# Antibody Fv changes against a Mesorhizobium DUF982 protein

The target was a DUF982 domain-containing protein from an unclassified Mesorhizobium.

Target sequence: MLTFSSPVRVKSPRIGITREVNNVETAAEELLTWRSRSITWKAAIAACLAAKEGTGTAEEARAKFQIAAKAYGVLR

Starting Fv, with each chain numbered sequentially: VH: EVQLVQSGAEVKKPGESLKISCQAFGYGGTLYVIEWIRQMPGQGLEWIGLILPDFSITNYNENFKGQATLSADKSSSTAYLQWSSLKASDTAMYFCAREELITDDNVELEYWGQGTMVTVSS VL: DVVMTQTPLSLPVTPGEPASISCTSGQSLLDREGDTWLHWYLQKPGQSPKLLIYKVSNRFSGVPDRFSGSGSGTDFTLKISRVEAEDVGVYFCSQSTHKTLTFGQGTKLEIK

Backbone model:
């Protein structure tokens, strides 16, 4: 499991819950709950795959995921 | 450039389970999802859910959680839909569709399988 | 879930005449990045649905220019400038702005 140096905190679609996203696989799960396929979303999911395949890093995936979460309006 | 071929039509009785397949042929991108949609008799379309095979991660329509199970075998380029305890109201045409995620455009559900007719009757 | 409502549900047309199909959504389909994820599909008799228009107004590859899409927010329209016999089938709008992918009920276009 490729772990982030610090979590990215996102709003849950369930009322009153903050999800702490600590790793690449959890970030990919969160991204797949979003339907919008924005440029930032595509960059995030691609970075998650690159980290899983060893061609990118977990921290690159974290950075792209945080940008996508902000754009989608779920970043805390 | 990608063709999706689904398994053949099935006739089932209430309470039986279903497993249908969707196999990809041709050349597609390396990052994609497989989505499942059913069409009830008449014209309605319902989204069942999706799977990202690279991570084996699924996302389901809440209406089908506990009934539908999505899986994939990357080595054979095949995705599966399983349905437990079928009801007559599950009679439908079941489609798989593929969305390429690394593209220049924002095209969704670009490739569709031919459909699998599932009839549930006593 | 976002309800998608199409009108009309049945659309008989004489070949060569224009056709117009309306799709309305229960919520805005504009996302926070300024994109609108409203799509149109055609299901010809005996076939699977095929993409016609994506993101309101973009024709998918191979789709004739007699098809056009427009609209914003919650109100969208598909137009066919001159209907041909090959255009027969059921037209669906769909949205993917929101969590659950949803479809309109379909509009059956037929030659009268």
């Amino acid at each position: 499991m490729l772990t982030f140096s610090s979590p990215v905190r996102v709003k849950s679609p369930r009322i009153g819950i903050t999800r702490e996203v600590n790793n690449v696989e959890t970030a990919a799960e969160e991204l797949l709950t979003w339907r919008s396929r924005s440029i930032t979303w595509k960059a995030a999911i691609a970075a998650c795959l690159a980290a899983k395949e060893g061609t990118g890093t977990a921290e690159e995936a974290r950075a792209k995921f945080q940008i996508a979460a902000k754009a989608y309006g779920v970043l805390r | 450039e990608v063709q999706l071929v689904q398994s053949g039509a099935e006739v089932k009785k209430p309470g039986e389970s279903l497993k249908i397949s969707c196999q990809a042929f041709g050349y597609g991108g390396t990052l994609y999802v497989i989505e499942w949609i059913r069409q009830m008799p008449g014209q309605g379309l319902e989204w069942i859910g999706l799977i990202l095979p690279d991570f084996s991660i699924t996302n389901y329509n809440e209406n089908f959680k506990g009934q539908a199970t999505l899986s994939a075998d990357k080595s054979s380029s095949t995705a599966y839909l399983q349905w437990s305890s079928l009801k007559a109201s599950d009679t439908a045409m079941y489609f798989c569709a593929r969305e390429e995620l690394i593209t220049d455009d924002n095209v969704e559900l670009e490739y569709w399988g031919q459909g699998t007719m599932v009839t549930v009757s006593s | 879930d976002v309800v998608m409502t199409q009108t009309p549900l049945s659309l008989p047309v004489t070949p060569g005449e224009p056709a117009s199909i309306s799709c309305t959504s229960g919520q805005s389909l504009l996302d926070r990045e300024g994109d609108t994820w409203l799509h149109w599909y055609l299901q010809k008799p005996g076939q699977s649905p095929k993409l016609l228009i994506y993101k309101v107004s973009n024709r998918f590859s191979g789709v004739p220019d007699r098809f056009s899409g427009s609209g914003s927010g919650t109100d969208f329209t598909l137009k066919i400038s001159r209907v041909e016999a090959e255009d027969v089938g059921v037209y669906f709008c769909s949205q993917s702005t929101h969590k659950t992918l949803t479809f309109g009920q379909g509009t059956k276009l037929e030659i009268k």

All structures and binding outcomes here were predicted by computer, and none was measured.

## Trial 1: heavy T103→I and heavy D105→N

If tested, heavy T103→I with heavy D105→N would be expected to come out ahead of the starting Fv. Both sat in CDR-H3. Heavy T103 had hydrogen-bonded to target K42, whereas isoleucine lay against target K42 and A43. Position 105 kept its backbone hydrogen bond to K42, and the backbone of heavy I102 added another.

A lysine has a long hydrocarbon stem beneath its charge, so covering that stem and the neighbouring alanine may have been worth more than the threonine's bond. Neither change was tested alone, and both entered the parent sequence, the best design so far.

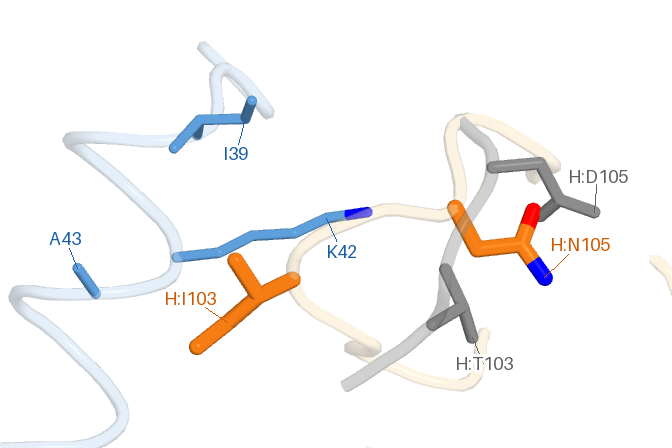
Heavy T103→I and D105→N near target I39, K42 and A43, with the old binder overlaid on the new pose, old side chains in gray, new ones in orange and target residues in blue. In every panel, a dashed line is a polar contact in that particular model; the description keeps to bonds found in a majority of the models.

## Trial 2: heavy F55→D and light K99→G

The variant with heavy F55→D and light K99→G was predicted to bind far less strongly than the parent sequence. The model could not place it reliably on the target. In CDR-H2, heavy F55 had nestled among target V24, A28, C48, L49 and K52, while light K99 in CDR-L3 had only grazed target T33 and R35. Putting a small, charged aspartate into that mostly nonpolar patch was the likelier cause. Both changes were dropped.

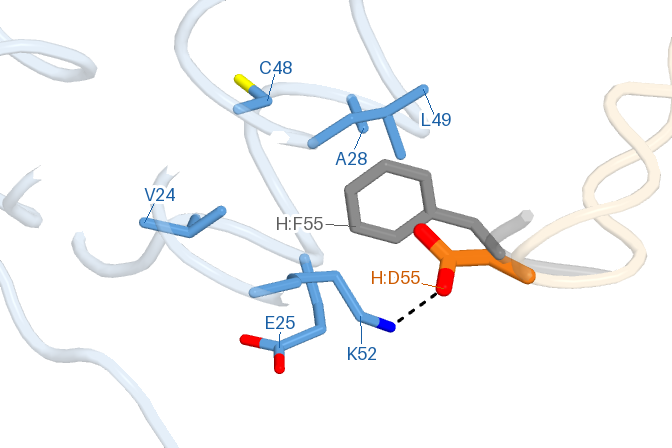
Heavy F55→D with target V24, E25, A28, C48, L49 and K52.

## Trial 3: heavy I57→F and light S96→N

Against the parent sequence, heavy I57→F with light S96→N lost on predicted binding. Heavy I57, in CDR-H2, had rested on target A28, E29 and L32. Phenylalanine reached target E25 but gave up L32, suggesting that the ring fitted this helical surface poorly. In CDR-L3, light S96 had lain against target R35, and asparagine merely brushed R35 and S36. Either loss could have mattered, and neither change was kept.

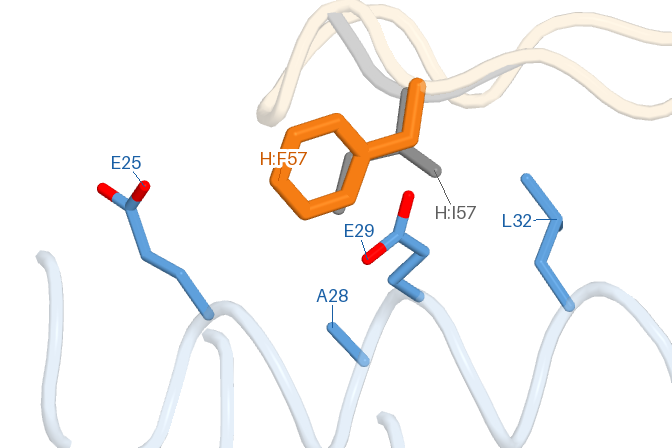
Heavy I57→F beside target E25, A28, E29 and L32.

## Trial 4: heavy L50→I and light E33→D

In terms of predicted binding, heavy L50→I with light E33→D was an improvement over the parent sequence. Heavy position 50, in CDR-H2, stayed against target L32. In CDR-L1, light E33 had hydrogen-bonded to target S38 and leaned on A71, but the shorter aspartate hardly reached either.

Heavy F55 picked up target E25, while heavy L52 lost target I45 and heavy N59 lost its bond to the target L32 backbone. These contacts did not readily explain the gain. Both changes were carried forward.

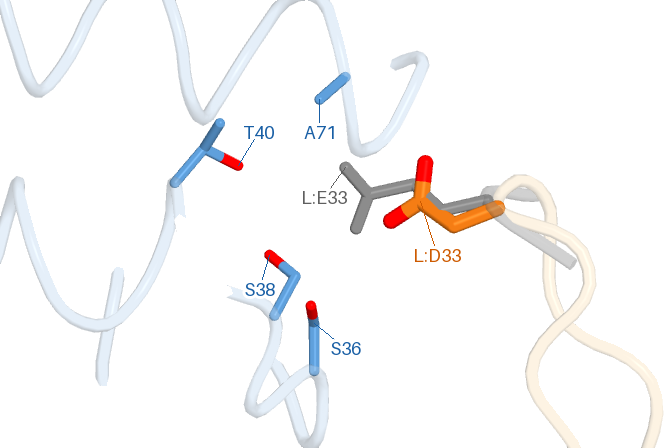
Light E33→D near target S36, S38, T40 and A71.

## Trial 5: heavy I57→V and light D33→E

Modelled in complex with the target, the variant with heavy I57→V and light D33→E seemed a stronger binder than the parent sequence. Valine let go of target A28 but held E29 and L32, keeping the leucine contact that phenylalanine had lost. Light position 33 returned to glutamate and again rested on target A71. A compact side chain at heavy 57 may have fitted better, or the glutamate's reach may have helped. Both were retained.

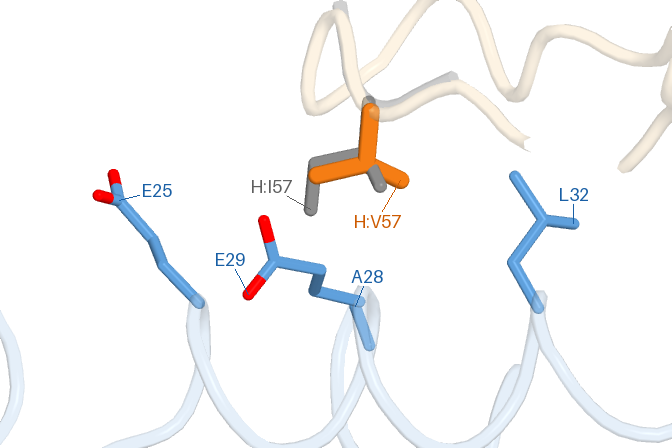
Heavy I57→V alongside target E25, A28, E29 and L32.

## Trial 6: heavy L52→E and light T97→F

In a test, heavy L52→E with light T97→F would be expected to finish far behind the parent sequence. No dependable binding pose emerged. Heavy L52, in CDR-H2, had been in contact with target L32, and burying a carboxylate against leucine is usually costly. Light T97 had only skimmed target R35, though a bulky ring there could also have crowded CDR-L3. The pair was discarded.

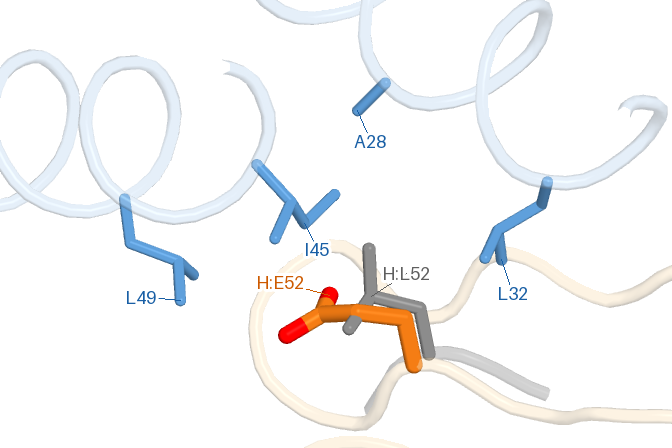
Heavy L52→E among target A28, L32, I45 and L49.

## Trial 7: heavy L101→S and light S96→P

The variant carrying heavy L101→S and light S96→P was predicted to bind less strongly than the parent sequence. Heavy L101, in CDR-H3, had sat against target W41, whereas serine made no lasting contact. Light position 96 exchanged a faint touch on target R35 for one on R37.

The pose moved, giving heavy E99 and E108 salt bridges to target K42 but pulling heavy L31 off target I45, A46 and L49. The new charge pairs apparently did not repay the lost hydrophobic contact, and proline may also have strained CDR-L3. The parent sequence stayed as it was.

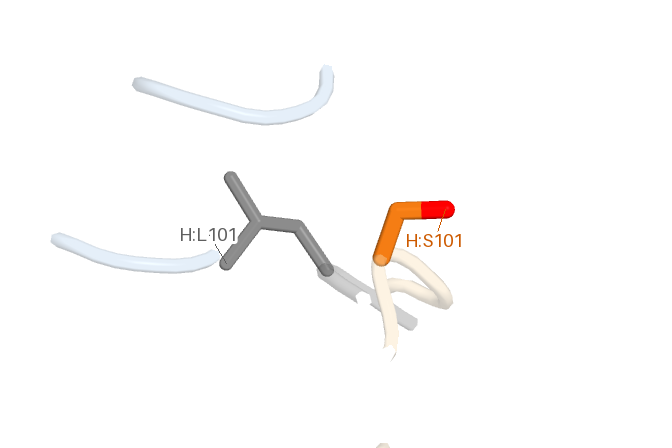
Heavy L101→S with the old binder overlaid on the new pose and no target residue close enough to draw.

## Trial 8: heavy N106→G and light K99→T

Compared with the parent sequence, heavy N106→G with light K99→T won on computed binding. Heavy N106, in CDR-H3, had been only marginally in touch with target R37 and K42, and glycine had no steady partner. Light K99 had likewise contributed little, but threonine settled against target R35 and hydrogen-bonded to the backbone of W34 and S36. Its own backbone bonded to R37 and to the R35 backbone.

The pose shifted. Heavy T30 gained a hydrogen bond to target E53, heavy L52 regained target I45, and heavy L31 moved from target I45 and A46 to A50. Heavy E35 lost its salt bridge to target R35. A short hydroxyl side chain plausibly suited this arginine-rich loop better than a positive lysine, although the glycine may have helped the rearrangement. Both changes joined the parent sequence.

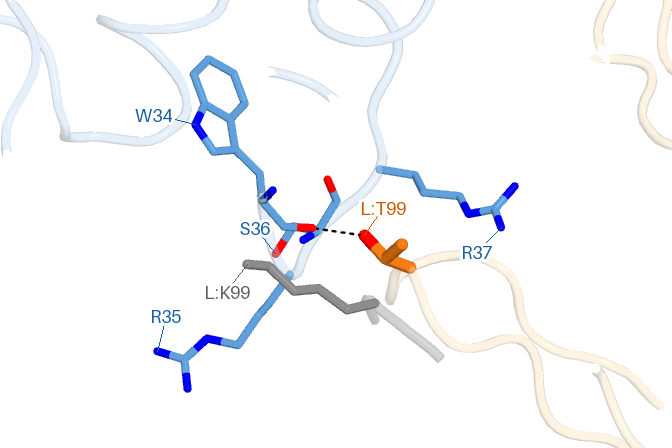
Light K99→T at target W34, R35, S36 and R37, with the old binder overlaid on the new pose.

## Trial 9: heavy F55→G and light E33→I

For predicted binding, heavy F55→G with light E33→I was a step backward from the parent sequence. Glycine vacated the patch formed by target V24, E25, A28, C48, L49 and K52, though heavy L52 and P53 came to rest on L49. Light E33 had by now been hydrogen-bonding to target S38 and T40 and to the backbone of I39 and T40. Isoleucine kept only nonpolar contact with T40 and A71.

This result and trial 2 both pointed to a need for the ring at heavy 55, without isolating it. Neither change was adopted.

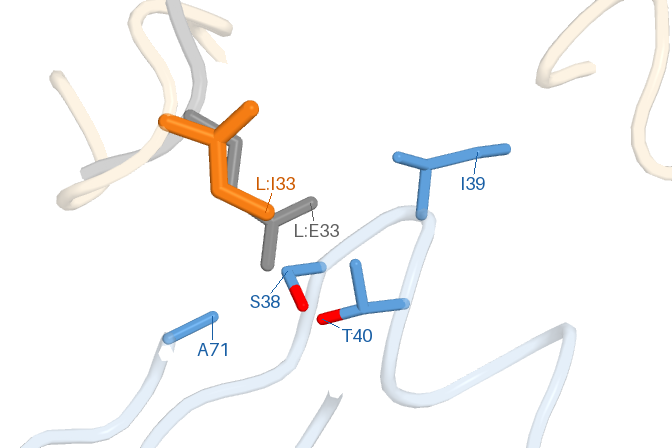
Light E33→I next to target S38, I39, T40 and A71.

## Trial 10: heavy V33→T and light H98→G

In the modelled complex, the variant with heavy V33→T and light H98→G appeared to be a weaker binder than the parent sequence. In CDR-H1, heavy position 33 swapped a slight contact with target I45 for one with L32. In CDR-L3, light H98 had skirted target R35, S36 and R37, while glycine used its backbone to hydrogen-bond to target Y72 and the R35 backbone.

The pose also moved, costing heavy T30 and D54 their contacts with target E53 and returning heavy L31 from target A50 to I45 and A46. That displacement may have outweighed the new bonds, and both changes were left behind.

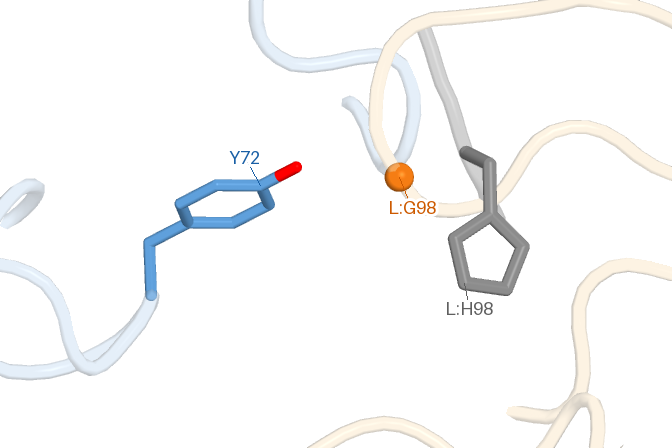
Light H98→G and target Y72, with the old binder overlaid on the new pose.

## Trial 11: heavy E35→K and heavy I103→L

If tested, heavy E35→K with heavy I103→L would be expected to fall far behind the parent sequence. Heavy E35 had formed a salt bridge with target R37, and lysine found no stable partner. Heavy I103 had covered target I39, K42 and A43, but leucine retained only A43. Heavy T30 also lost target E53, and heavy L52 lost target L32. Reversing a charge opposite an arginine was the more obvious suspect, though leucine's poorer fit could have added to the damage. Neither was kept.

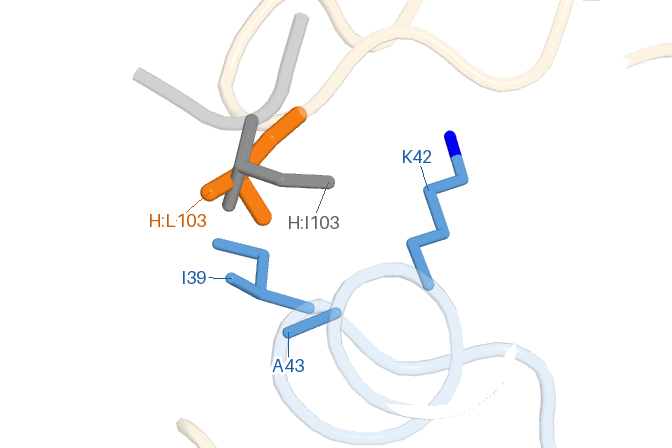
Heavy I103→L by target I39, K42 and A43.

## Trial 12: heavy E99→D and light E33→N

The variant with heavy E99→D and light E33→N was predicted to bind about as strongly as the parent sequence. Shortening heavy E99, in CDR-H3, reduced its salt bridge with target K42 to a passing contact. Light N33 lost the glutamate's hydrogen bonds and only brushed target S38, I39, T40 and A71. Heavy T30 and D54 also lost target E53.

The contacts would have suggested a loss, so these polar interactions may have been worth little more than bonds to water. That also made the missing phenylalanine the likelier problem in trial 9. The parent sequence was retained.

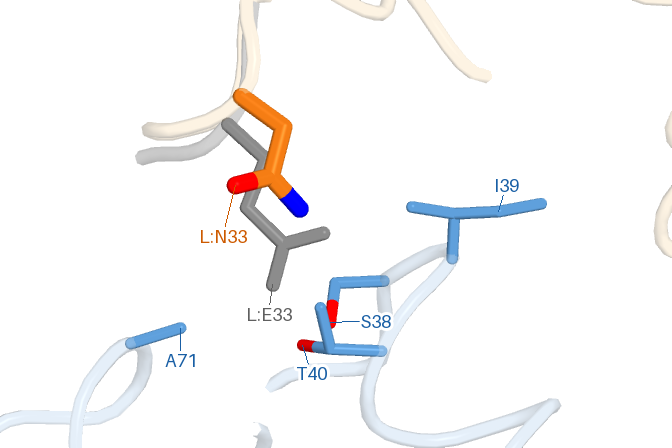
Light E33→N near target S38, I39, T40 and A71.

## Trial 13: heavy Y32→V and heavy N59→V

Against the parent sequence, heavy Y32→V with heavy N59→V lost on predicted binding. Heavy position 32, in CDR-H1, was only just in reach of target L49 before and after. At heavy 59, in CDR-H2, valine still lay against target L32 but could not reproduce asparagine's hydrogen bond to its backbone.

Heavy L31 also came off target L49 and A50, and heavy T30 off target E53, despite gains in CDR-H3. The tyrosine may have been supporting CDR-H1, and the N59 bond had also vanished in trial 4 without an overall penalty. Both changes were set aside.

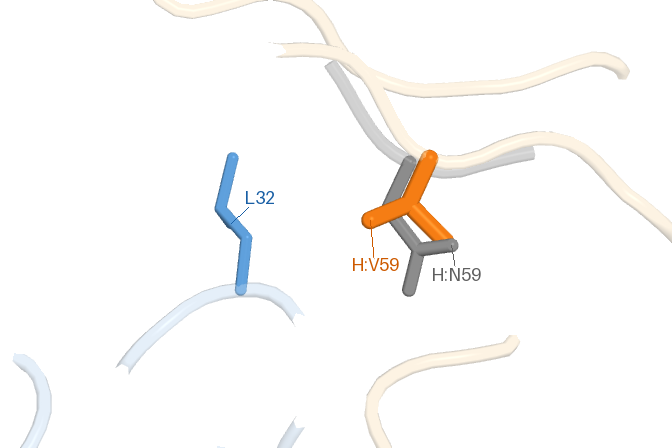
Heavy N59→V beside target L32.

## Trial 14: heavy T30→I and heavy D54→M

In terms of predicted binding, heavy T30→I with heavy D54→M was neither a clear gain nor a clear loss relative to the parent sequence. In CDR-H1, isoleucine replaced the hydrogen bond to target E53 with nonpolar contact on target E53 and T55. In CDR-H2, methionine removed a negative charge close to E53, kept contact with target L49 and E53, and added K52.

Heavy K74, in the framework, lost its salt bridge to target E53. Less repulsion and more packing may simply have balanced the lost polar bonds. Neither change was carried forward.

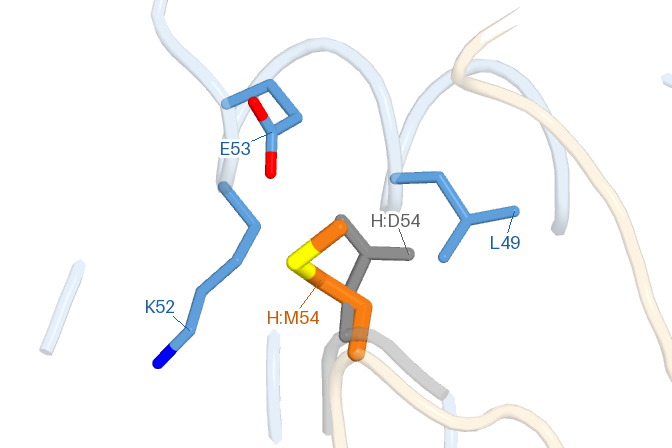
Heavy D54→M with target L49, K52 and E53.

## Trial 15: heavy V33→K and light S96→K

Modelled with the target, the variant with heavy V33→K and light S96→K seemed a much weaker binder than the parent sequence. Heavy V33 had grazed target I45, whereas lysine put a positive charge close to target R37. Light position 96 went from a slight contact with R37 to one with target R35.

The pose shifted, breaking the salt bridge from heavy E35 to R37 and the bond from heavy T30 to target E53. As in trial 11, repulsion from the target's arginines was a reasonable explanation. Both changes were rejected.

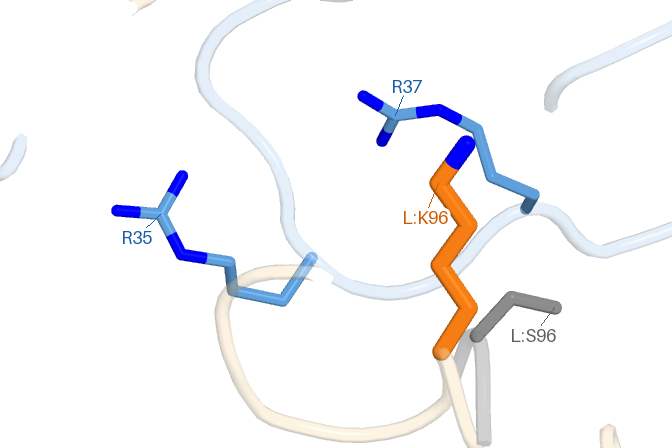
Light S96→K near target R35 and R37, with the old binder overlaid on the new pose.

## The final design and what the target wants

The best design was the one from trial 8, with a confidently modelled interface and far better predicted binding than the start. It carried heavy L50→I, I57→V, T103→I, D105→N and N106→G, plus light K99→T.

Final Fv: VH: EVQLVQSGAEVKKPGESLKISCQAFGYGGTLYVIEWIRQMPGQGLEWIGIILPDFSVTNYNENFKGQATLSADKSSSTAYLQWSSLKASDTAMYFCAREELIIDNGVELEYWGQGTMVTVSS VL: DVVMTQTPLSLPVTPGEPASISCTSGQSLLDREGDTWLHWYLQKPGQSPKLLIYKVSNRFSGVPDRFSGSGSGTDFTLKISRVEAEDVGVYFCSQSTHTTLTFGQGTKLEIK

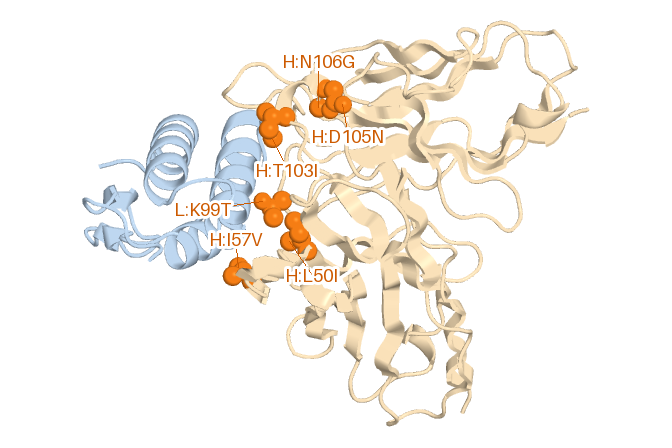
The whole final complex, with the target in pale blue, the binder in pale orange and side chains that differ from the start as orange spheres.

Because changes came in pairs, preferences at single positions remained inferences. On the target's helices, the predictions favored hydrophobic cover: the ring of heavy F55 between target V24, A28, C48 and L49, and aliphatic heavy I50, L52 and V57 around target L32, with heavy N59 bonding to its backbone. Heavy L31 covered target L49 and A50, heavy L101 covered target I45 and A46, and heavy I103 fitted target I39, K42 and A43.

At the target's W34 to R37 loop, the predictions favored a small hydrogen-bonding residue at light 99 and an acid at heavy 35 facing R37. Heavy E99 and E108 paired with target K42, although heavy 99, like light 33 and heavy 30 and 54, tolerated some substitution.

The predictions argued against charge at heavy 52 or 55, stripping the side chain from heavy 55 or 101, a bulky ring at heavy 57, and lysines facing target R35 and R37.